Engineer: The target is the W2 domain of mouse eukaryotic translation initiation factor 5: ERTVEERVNILFDFVKKKKEEGIIDSSDKEIVAEAERLDVKAMGPLVLTEVLFDEKIREQIKKYRRHFLRFCHNNKKAQRYLLHGLECVVAMHQAQLISKIPHILKEMYDADLLEEEVIISWSEKASKKYVSKELAKEIRVKAEPFIKWLKEAEEESSGG

The starting minibinder is: GAEEINRRIADLDRQVAELKRQLDELEARNRAGPSEELRRQIAEVQAQIAELQRRVAILTIALENL

Predicted complex (target, then binder):
Amino acid sequence: ERTVEERVNILFDFVKKKKEEGIIDSSDKEIVAEAERLDVKAMGPLVLTEVLFDEKIREQIKKYRRHFLRFCHNNKKAQRYLLHGLECVVAMHQAQLISKIPHILKEMYDADLLEEEVIISWSEKASKKYVSKELAKEIRVKAEPFIKWLKEAEEESSGG
Amino acid sequence: GAEEINRRIADLDRQVAELKRQLDELEARNRAGPSEELRRQIAEVQAQIAELQRRVAILTIALENL
Repeated sequence: ERTVEERVNILFDFVKKKKEEGIIDSSDKEIVAEAERLDVKAMGPLVLTEVLFDEKIREQIKKYRRHFLRFCHNNKKAQRYLLHGLECVVAMHQAQLISKIPHILKEMYDADLLEEEVIISWSEKASKKYVSKELAKEIRVKAEPFIKWLKEAEEESSGG
Repeated sequence: GAEEINRRIADLDRQVAELKRQLDELEARNRAGPSEELRRQIAEVQAQIAELQRRVAILTIALENL
């Protein structure tokens, strides 16, 4: 009956309304339930980034950790949509955010929103689906210090 | 289908590119002579870009899930 486009738009409007009403902080359960009802749970992190993130993303990751975790916990597809959302937020605030990409990724990783496997896979392919190819490549280049750190941590864990 | 979604994305991308050029011009003028009117125009163009990019993101989700 409803297309994916329509269902994602409904979720977006739902989250936007919660933010406008000033009740977003207490709405984490309602938001994931709505996404489940609409059968678009995996896309939830992208919707959340569109509504909740701006140039203050590092603070906002901490503030909204629970909201994102309800989608991203043990859900690699949702984690990939979080990374797509990150690309979109960077595109909107490139001057402020492009140099901070390693710190943003570290914040998301420390919040348990992204698994190592998902981050590494994302870093190895510059997708032009959500942002320009040029920006997607620049984002991955800026991410390299964090990717190197992450791979070193994996080697210690596997080797030990 | 996919062709129709891709045409909609391409059209929105062209609109975003034009709005970004307008934003660059407004920001340059505001640096040269700051004014409340220019700040208002900058904010309006920024809001238009954000709305169009949101629509592109949603269409991209739809395309991936055909």

Analyst: All structures and binding effects here, however believable, are computed rather than measured.

Engineer: The first candidate changes the binder's glutamine 46 to glutamate, glutamine 53 to isoleucine and isoleucine 58 to valine. How does it fare?

Analyst: It scores above the start and becomes the current lead. All three sit in helix 2. Gln53 met only the target's Met92, whereas Ile53 also covers Cys88 and Ala91, plausibly a better match for this nonpolar patch. Glu46 rests against target Met92, and Val58 trades target Asn9 for Phe12. No single mutation can be credited.

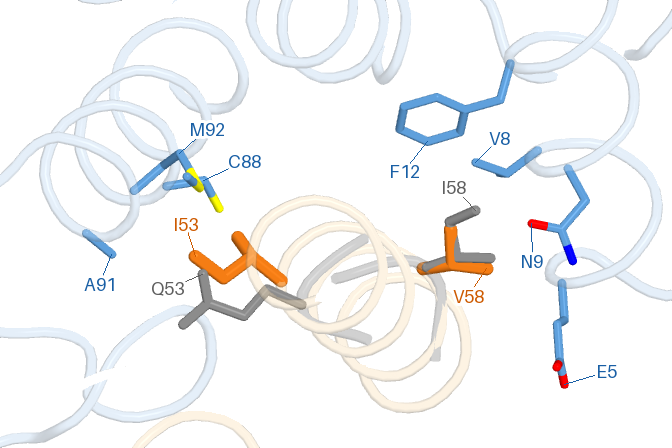
Isoleucine 58 to valine and glutamine 53 to isoleucine, old side chains gray and new orange, with target residues including Val8, Phe12 and Met92 in blue. These views use one predicted model apiece and draw its polar contacts as dashes; the text follows the consensus of the predictions, so the two can differ.

Engineer: What about glutamate 46 to arginine with glutamate 64 to aspartate?

Analyst: That scores far below the current lead. Arg46 leaves the target's Met92. Asp64 forms a salt bridge with target Lys129 but loses the hydrogen bond to Tyr81 and the packing against Tyr130, perhaps through its shorter reach.

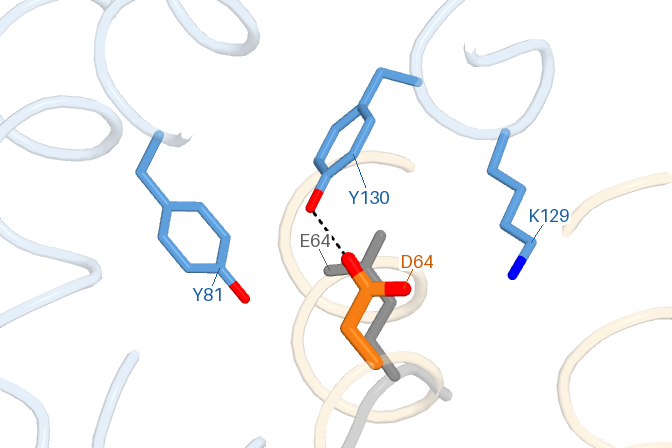
Glutamate 64 to aspartate, beside target Tyr81, Lys129 and Tyr130.

Engineer: And threonine 60 to glycine with isoleucine 61 to alanine?

Analyst: This pair scores above the current lead and is carried forward. Thr60 lay against target Lys129 and Tyr130, while Gly60 hydrogen-bonds to Tyr130 through its backbone. Ile61 touched target Val8, Met43, Leu46, Tyr81 and Tyr130, while Ala61 keeps only Met43. Smaller side chains may let the helix sit closer.

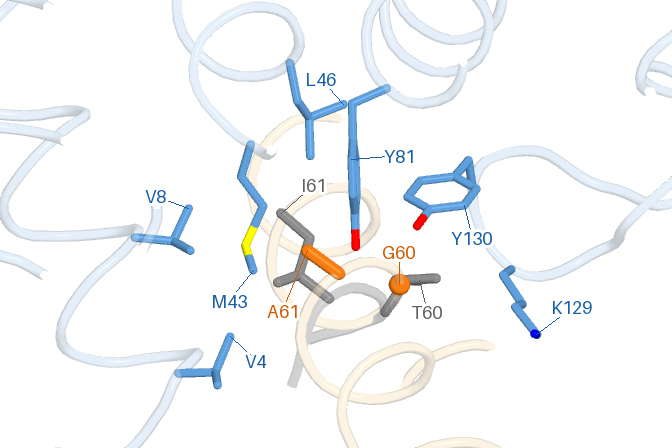
Isoleucine 61 to alanine and threonine 60 to glycine, near target Met43 and Tyr130.

Engineer: Next is alanine 10 to aspartate, glutamate 25 to glycine and arginine 55 to glutamine.

Analyst: It scores about level with the current lead, which stays. None of these positions had a stable contact, and Asp10 now only grazes the target's Lys128.

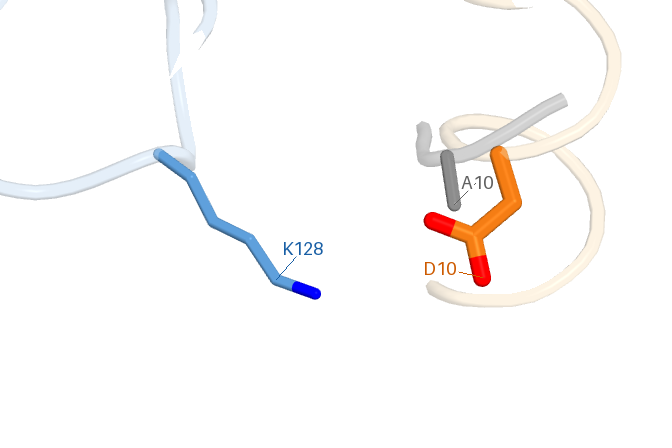
Alanine 10 to aspartate, near target Lys128.

Engineer: How about arginine 8 to tyrosine and asparagine 65 to methionine?

Analyst: The candidate scores far below the current lead. Tyr8 gives up arginine's salt bridge to target Glu5. Met65 adds contact with target Met43 but loses the hydrogen bond to Tyr81. The extra packing apparently cannot replace those polar links.

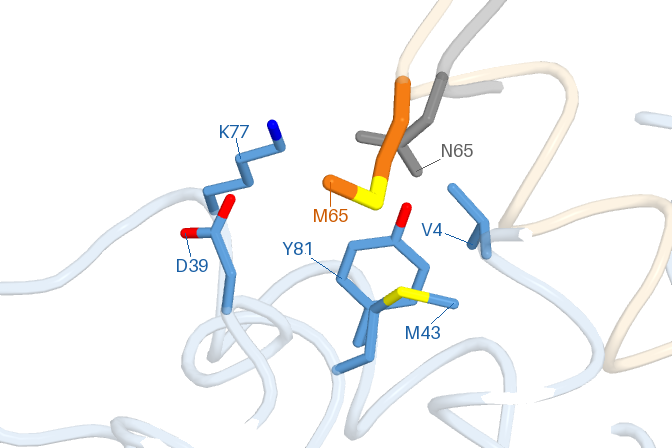
Asparagine 65 to methionine, among target Val4, Met43 and Tyr81.

Engineer: What if arginine 8 to tyrosine comes with aspartate 13 to leucine and isoleucine 53 to phenylalanine?

Analyst: Then it scores below the current lead. Leu13 reaches target Val131, and Phe53 covers the same patch as isoleucine. However, the bridge to target Glu5 goes again, along with the hold of binder Ile49 and Ala50 on target Met92. The bulky ring may displace its neighbors.

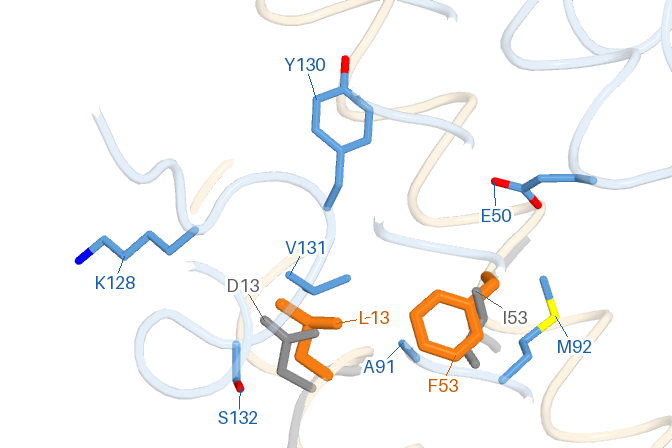
Isoleucine 53 to phenylalanine and aspartate 13 to leucine, with target Ala91, Met92 and Val131.

Engineer: Arginine 54 to valine with alanine 61 to tryptophan?

Analyst: Together they score far below the current lead. No reliable bound arrangement emerges, so the new contacts are unknown. Valine cannot reproduce Arg54's hydrogen bond to target Asn9, and tryptophan may be too large beside target Met43.

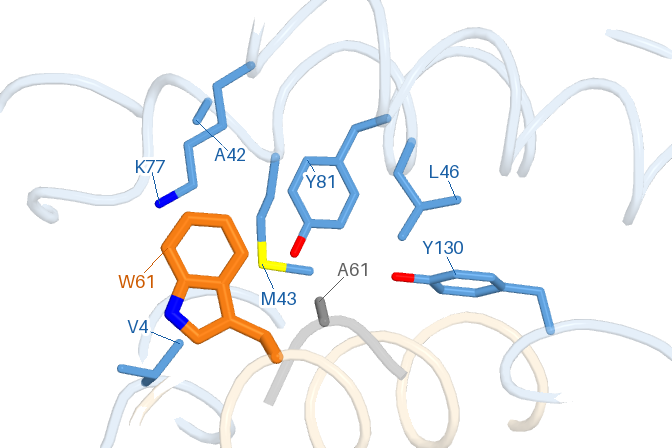
Alanine 61 to tryptophan, with target Met43, Leu46 and Tyr81.

Engineer: And aspartate 13 to threonine, alanine 61 to tyrosine and glutamate 64 to histidine?

Analyst: This also scores far below the current lead, and its placement is too uncertain to read. An aromatic ring at 61 is again suspect, but so is removing the acid that pairs with target Lys129.

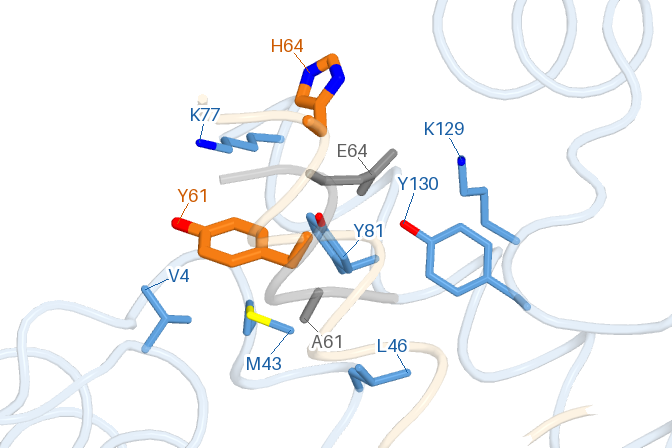
Alanine 61 to tyrosine and glutamate 64 to histidine, with target Met43, Tyr81 and Lys129.

Engineer: What do valine 16 to isoleucine and glutamate 25 to glycine do?

Analyst: They score slightly above the current lead, and both are kept. These helix 1 positions make no lasting contact with the target before or after, so contacts do not explain the gain.

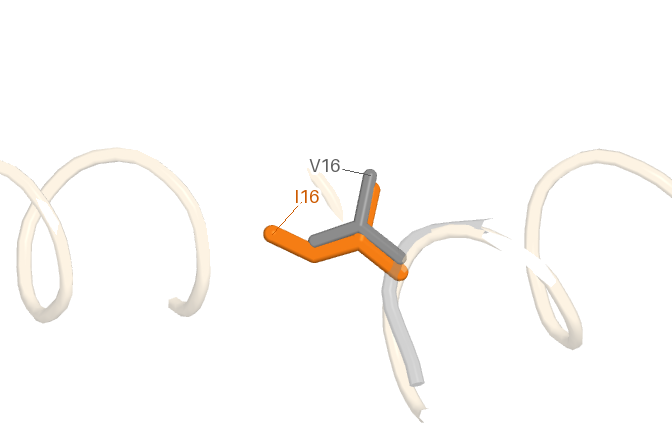
Valine 16 to isoleucine, with no target residue near enough to draw.

Engineer: Next, alanine 57 to methionine and glutamate 64 to tyrosine.

Analyst: That candidate scores far below the current lead. Met57 extends from target Leu46 to Val47 and Glu50. Tyr64 leans on target Tyr81, abandoning the salt bridge to Lys129 and the hydrogen bond to Tyr130. Either those losses or crowding at 57 could be responsible.

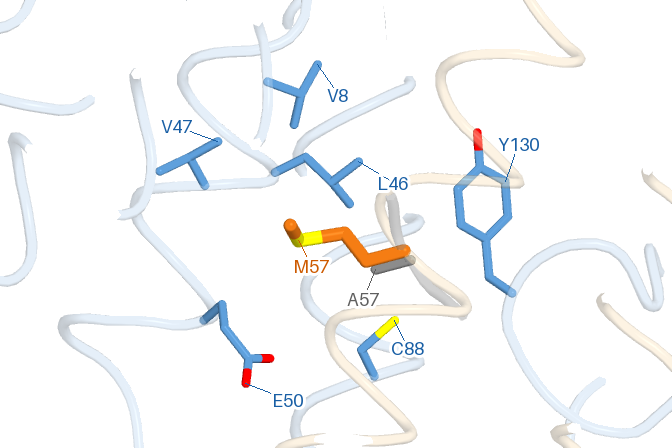
Alanine 57 to methionine, beside target Leu46, Val47 and Glu50.

Engineer: How does glycine 60 to valine fare with alanine 61 to isoleucine?

Analyst: It scores slightly below the current lead. Val60 presses against target Lys129 and Tyr130, and Ile61 regains target Val8, Leu46 and Tyr81. The backbone hydrogen bond to Tyr130 disappears, which may offset the added packing.

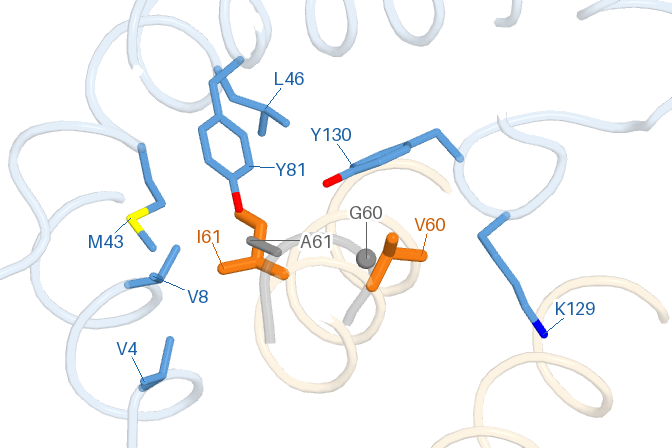
Alanine 61 to isoleucine and glycine 60 to valine, with target Met43, Lys129 and Tyr130.

Engineer: Alanine 50 to valine and asparagine 65 to leucine?

Analyst: The result scores far below the current lead. Val50 touches target Met92, as alanine did. Leu65 meets target Val4 and Met43 but cannot hydrogen-bond to Tyr81. Methionine lost the same bond, suggesting that this position needs its polar group.

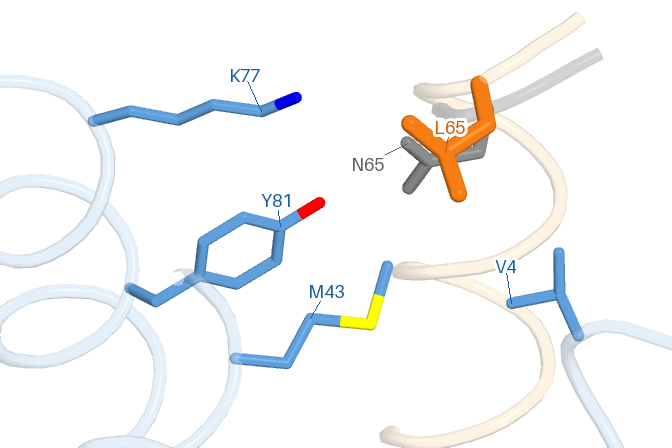
Asparagine 65 to leucine, among target Val4, Met43 and Tyr81.

Engineer: What about isoleucine 53 to arginine, alanine 57 to glycine and alanine 61 to isoleucine?

Analyst: Those score far below the current lead. Arg53 bonds to the backbone of target Tyr130 but leaves Cys88, and Gly57 loses target Leu46. Ile61 packs more widely, yet binder Lys20 loses its hydrogen bond to target Ala91's backbone. A charge at 53 may suit the nonpolar patch poorly.

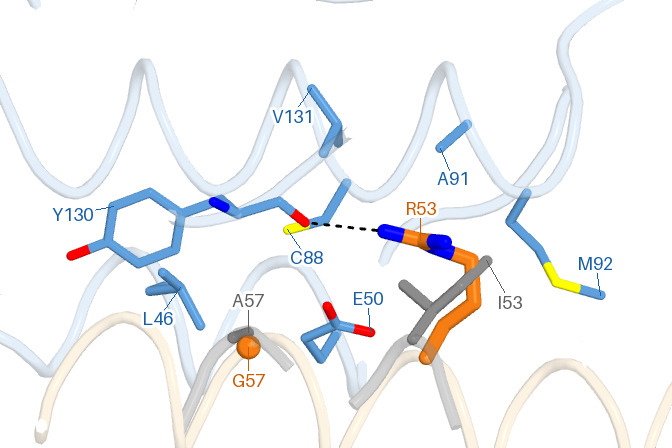
Isoleucine 53 to arginine and alanine 57 to glycine, with target Leu46, Cys88 and Met92.

Engineer: And alanine 50 to leucine with leucine 63 to lysine?

Analyst: This one scores far below the current lead. Leu50 stays on target Met92, but binder Ile49 comes off it, possibly through crowding. Lys63 loses leucine's contact with target Lys129, where like charges may repel.

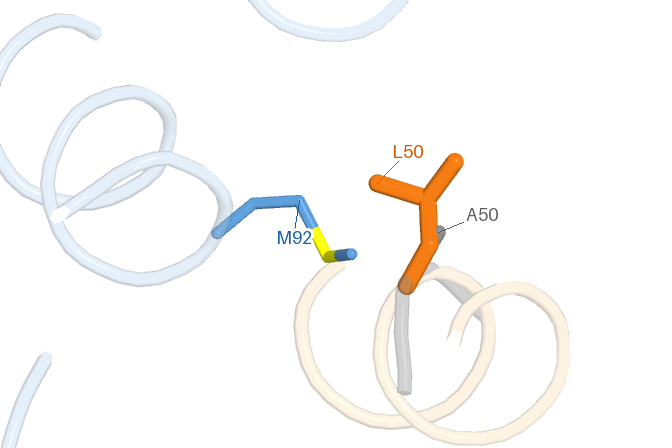
Alanine 50 to leucine, beside target Met92.

Engineer: Next is aspartate 24 to alanine with isoleucine 53 to arginine.

Analyst: It scores far below the current lead. Position 24 has no stable contact either way, making Arg53 the likelier cause. Again it leaves target Cys88, and binder Lys20 loses its bond to target Ala91.

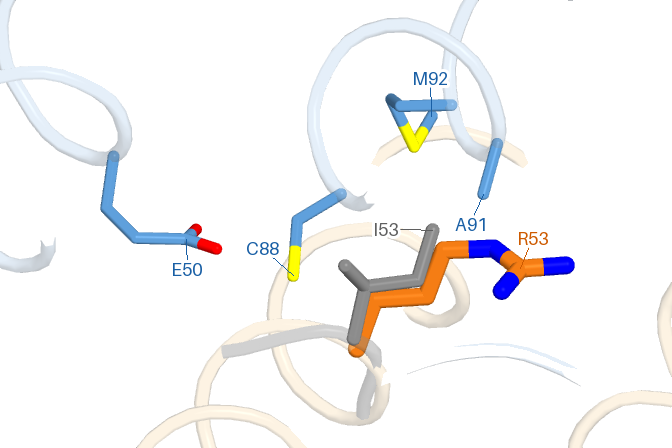
Isoleucine 53 to arginine, near target Cys88, Ala91 and Met92.

Engineer: Isoleucine 9 to glutamine and aspartate 13 to glutamine?

Analyst: They score roughly even with the current lead and are not kept. Gln9 turns a glancing contact into a hydrogen bond with target Lys129's backbone, while position 13 still only skims that loop. An added bond at the rim may merely replace one with water.

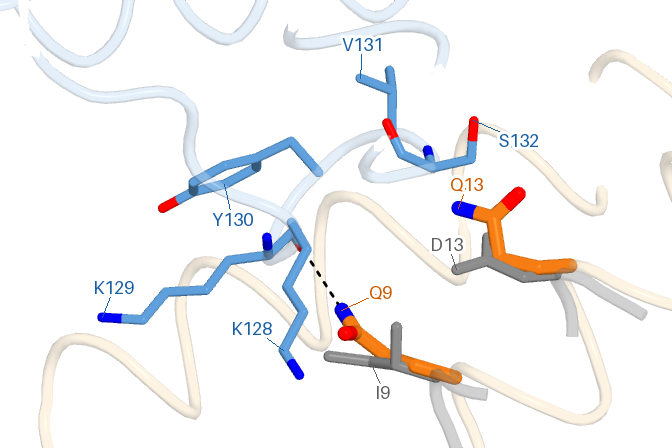
Aspartate 13 to glutamine and isoleucine 9 to glutamine, along target Lys128 to Ser132.

Engineer: How about isoleucine 49 to leucine, arginine 54 to histidine and glutamate 64 to tyrosine?

Analyst: The combination scores below the current lead. Leu49 keeps target Met92, and His54 keeps target Asn9 and Phe12 while adding Glu50. Tyr64 shifts from target Lys129 and Tyr130 to Lys77 and Tyr81, so the lost glutamate is the likeliest cost.

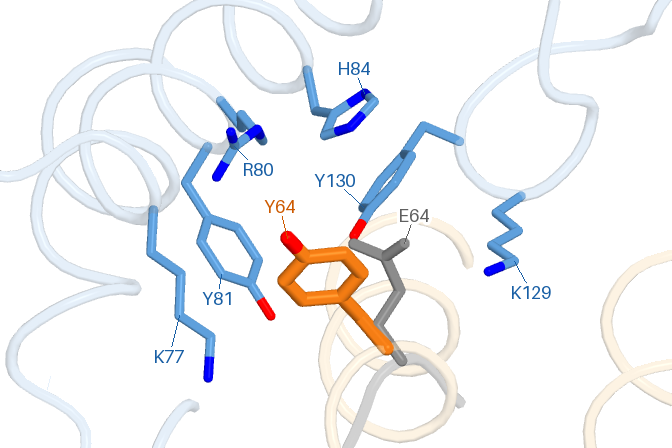
Glutamate 64 to tyrosine, with target Lys77, Tyr81, Lys129 and Tyr130.

Engineer: And glutamate 46 to lysine with glutamate 64 to aspartate?

Analyst: That scores below the current lead. Position 46 brushes target Met92 either way, and Asp64 keeps its polar links to target Lys129 and Tyr130, though it no longer packs against Lys129. Binder Arg54 swaps target Asn9 for target Asp13. These shifts give no clear explanation.

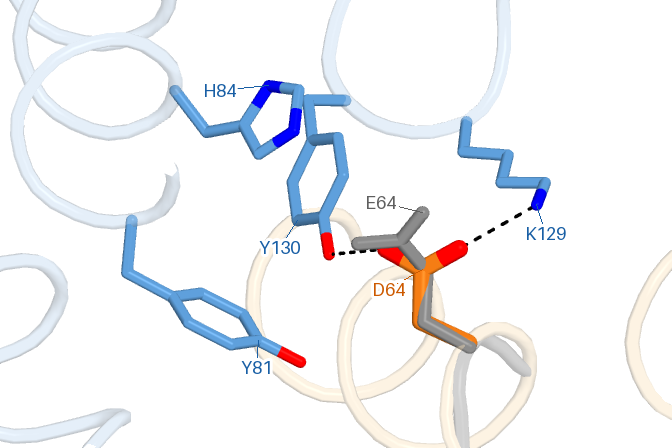
Glutamate 64 to aspartate, near target Tyr81, Lys129 and Tyr130.

Engineer: What about aspartate 24 to alanine, arginine 54 to tyrosine and alanine 61 to isoleucine?

Analyst: It scores about the same as the current lead, which stands. Ala24 makes no stable contact, Tyr54 preserves the links to target Asn9 and Phe12, and Ile61 spreads around target Met43. Binder Arg8 loses its bridge to target Glu5, so gains and losses may cancel.

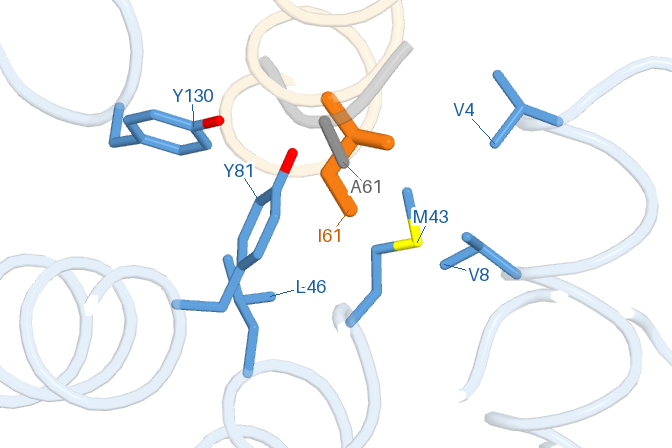
Alanine 61 to isoleucine, among target Val8, Met43, Leu46 and Tyr81.

Engineer: Which design is best overall?

Analyst: The one carrying Ile16, Gly25, Glu46, Ile53, Val58, Gly60 and Ala61. It scores far above the start, with a confidently predicted interface. Its sequence is: GAEEINRRIADLDRQIAELKRQLDGLEARNRAGPSEELRRQIAEVEAQIAELIRRVAVLGAALENL

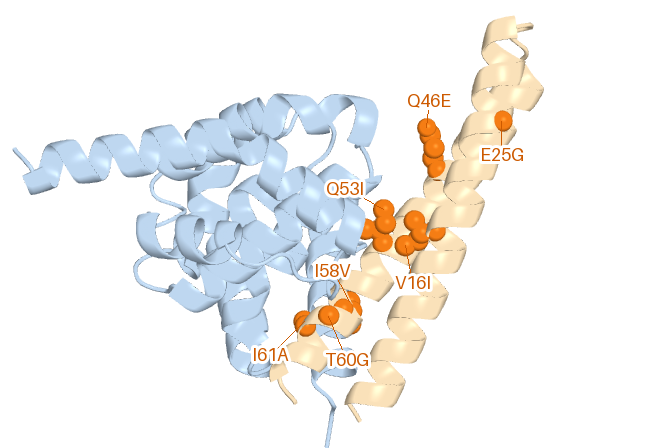
The final complex, target pale blue and binder pale orange, with side chains that differ from the start as orange spheres.

Engineer: So what does this target want from a binder?

Analyst: Mutations come in groups, so individual preferences are inferences. The predictions favor a nonpolar face on helix 2, with Ile49, a small Ala50 and Ile53 around the target's Met92. Farther along, they favor compact residues: Ala57, Val58, Gly60 and Ala61 against target Leu46, Val8, Tyr130 and Met43 respectively, although isoleucine is tolerated at 61.

Around that core, they favor polar links from binder Arg8 to target Glu5, Lys20 to target Ala91, Glu64 to target Lys129 and Tyr130, and Asn65 to target Tyr81. Position 54 suits a side chain that bonds to target Asn9 while covering Phe12, as arginine and tyrosine do.

They disfavor arginine at 53, aromatic rings at 61, nonpolar residues at 65 and the tested replacements for Glu64, and possibly extra bulk at 50 or positive charge at 46 and 63.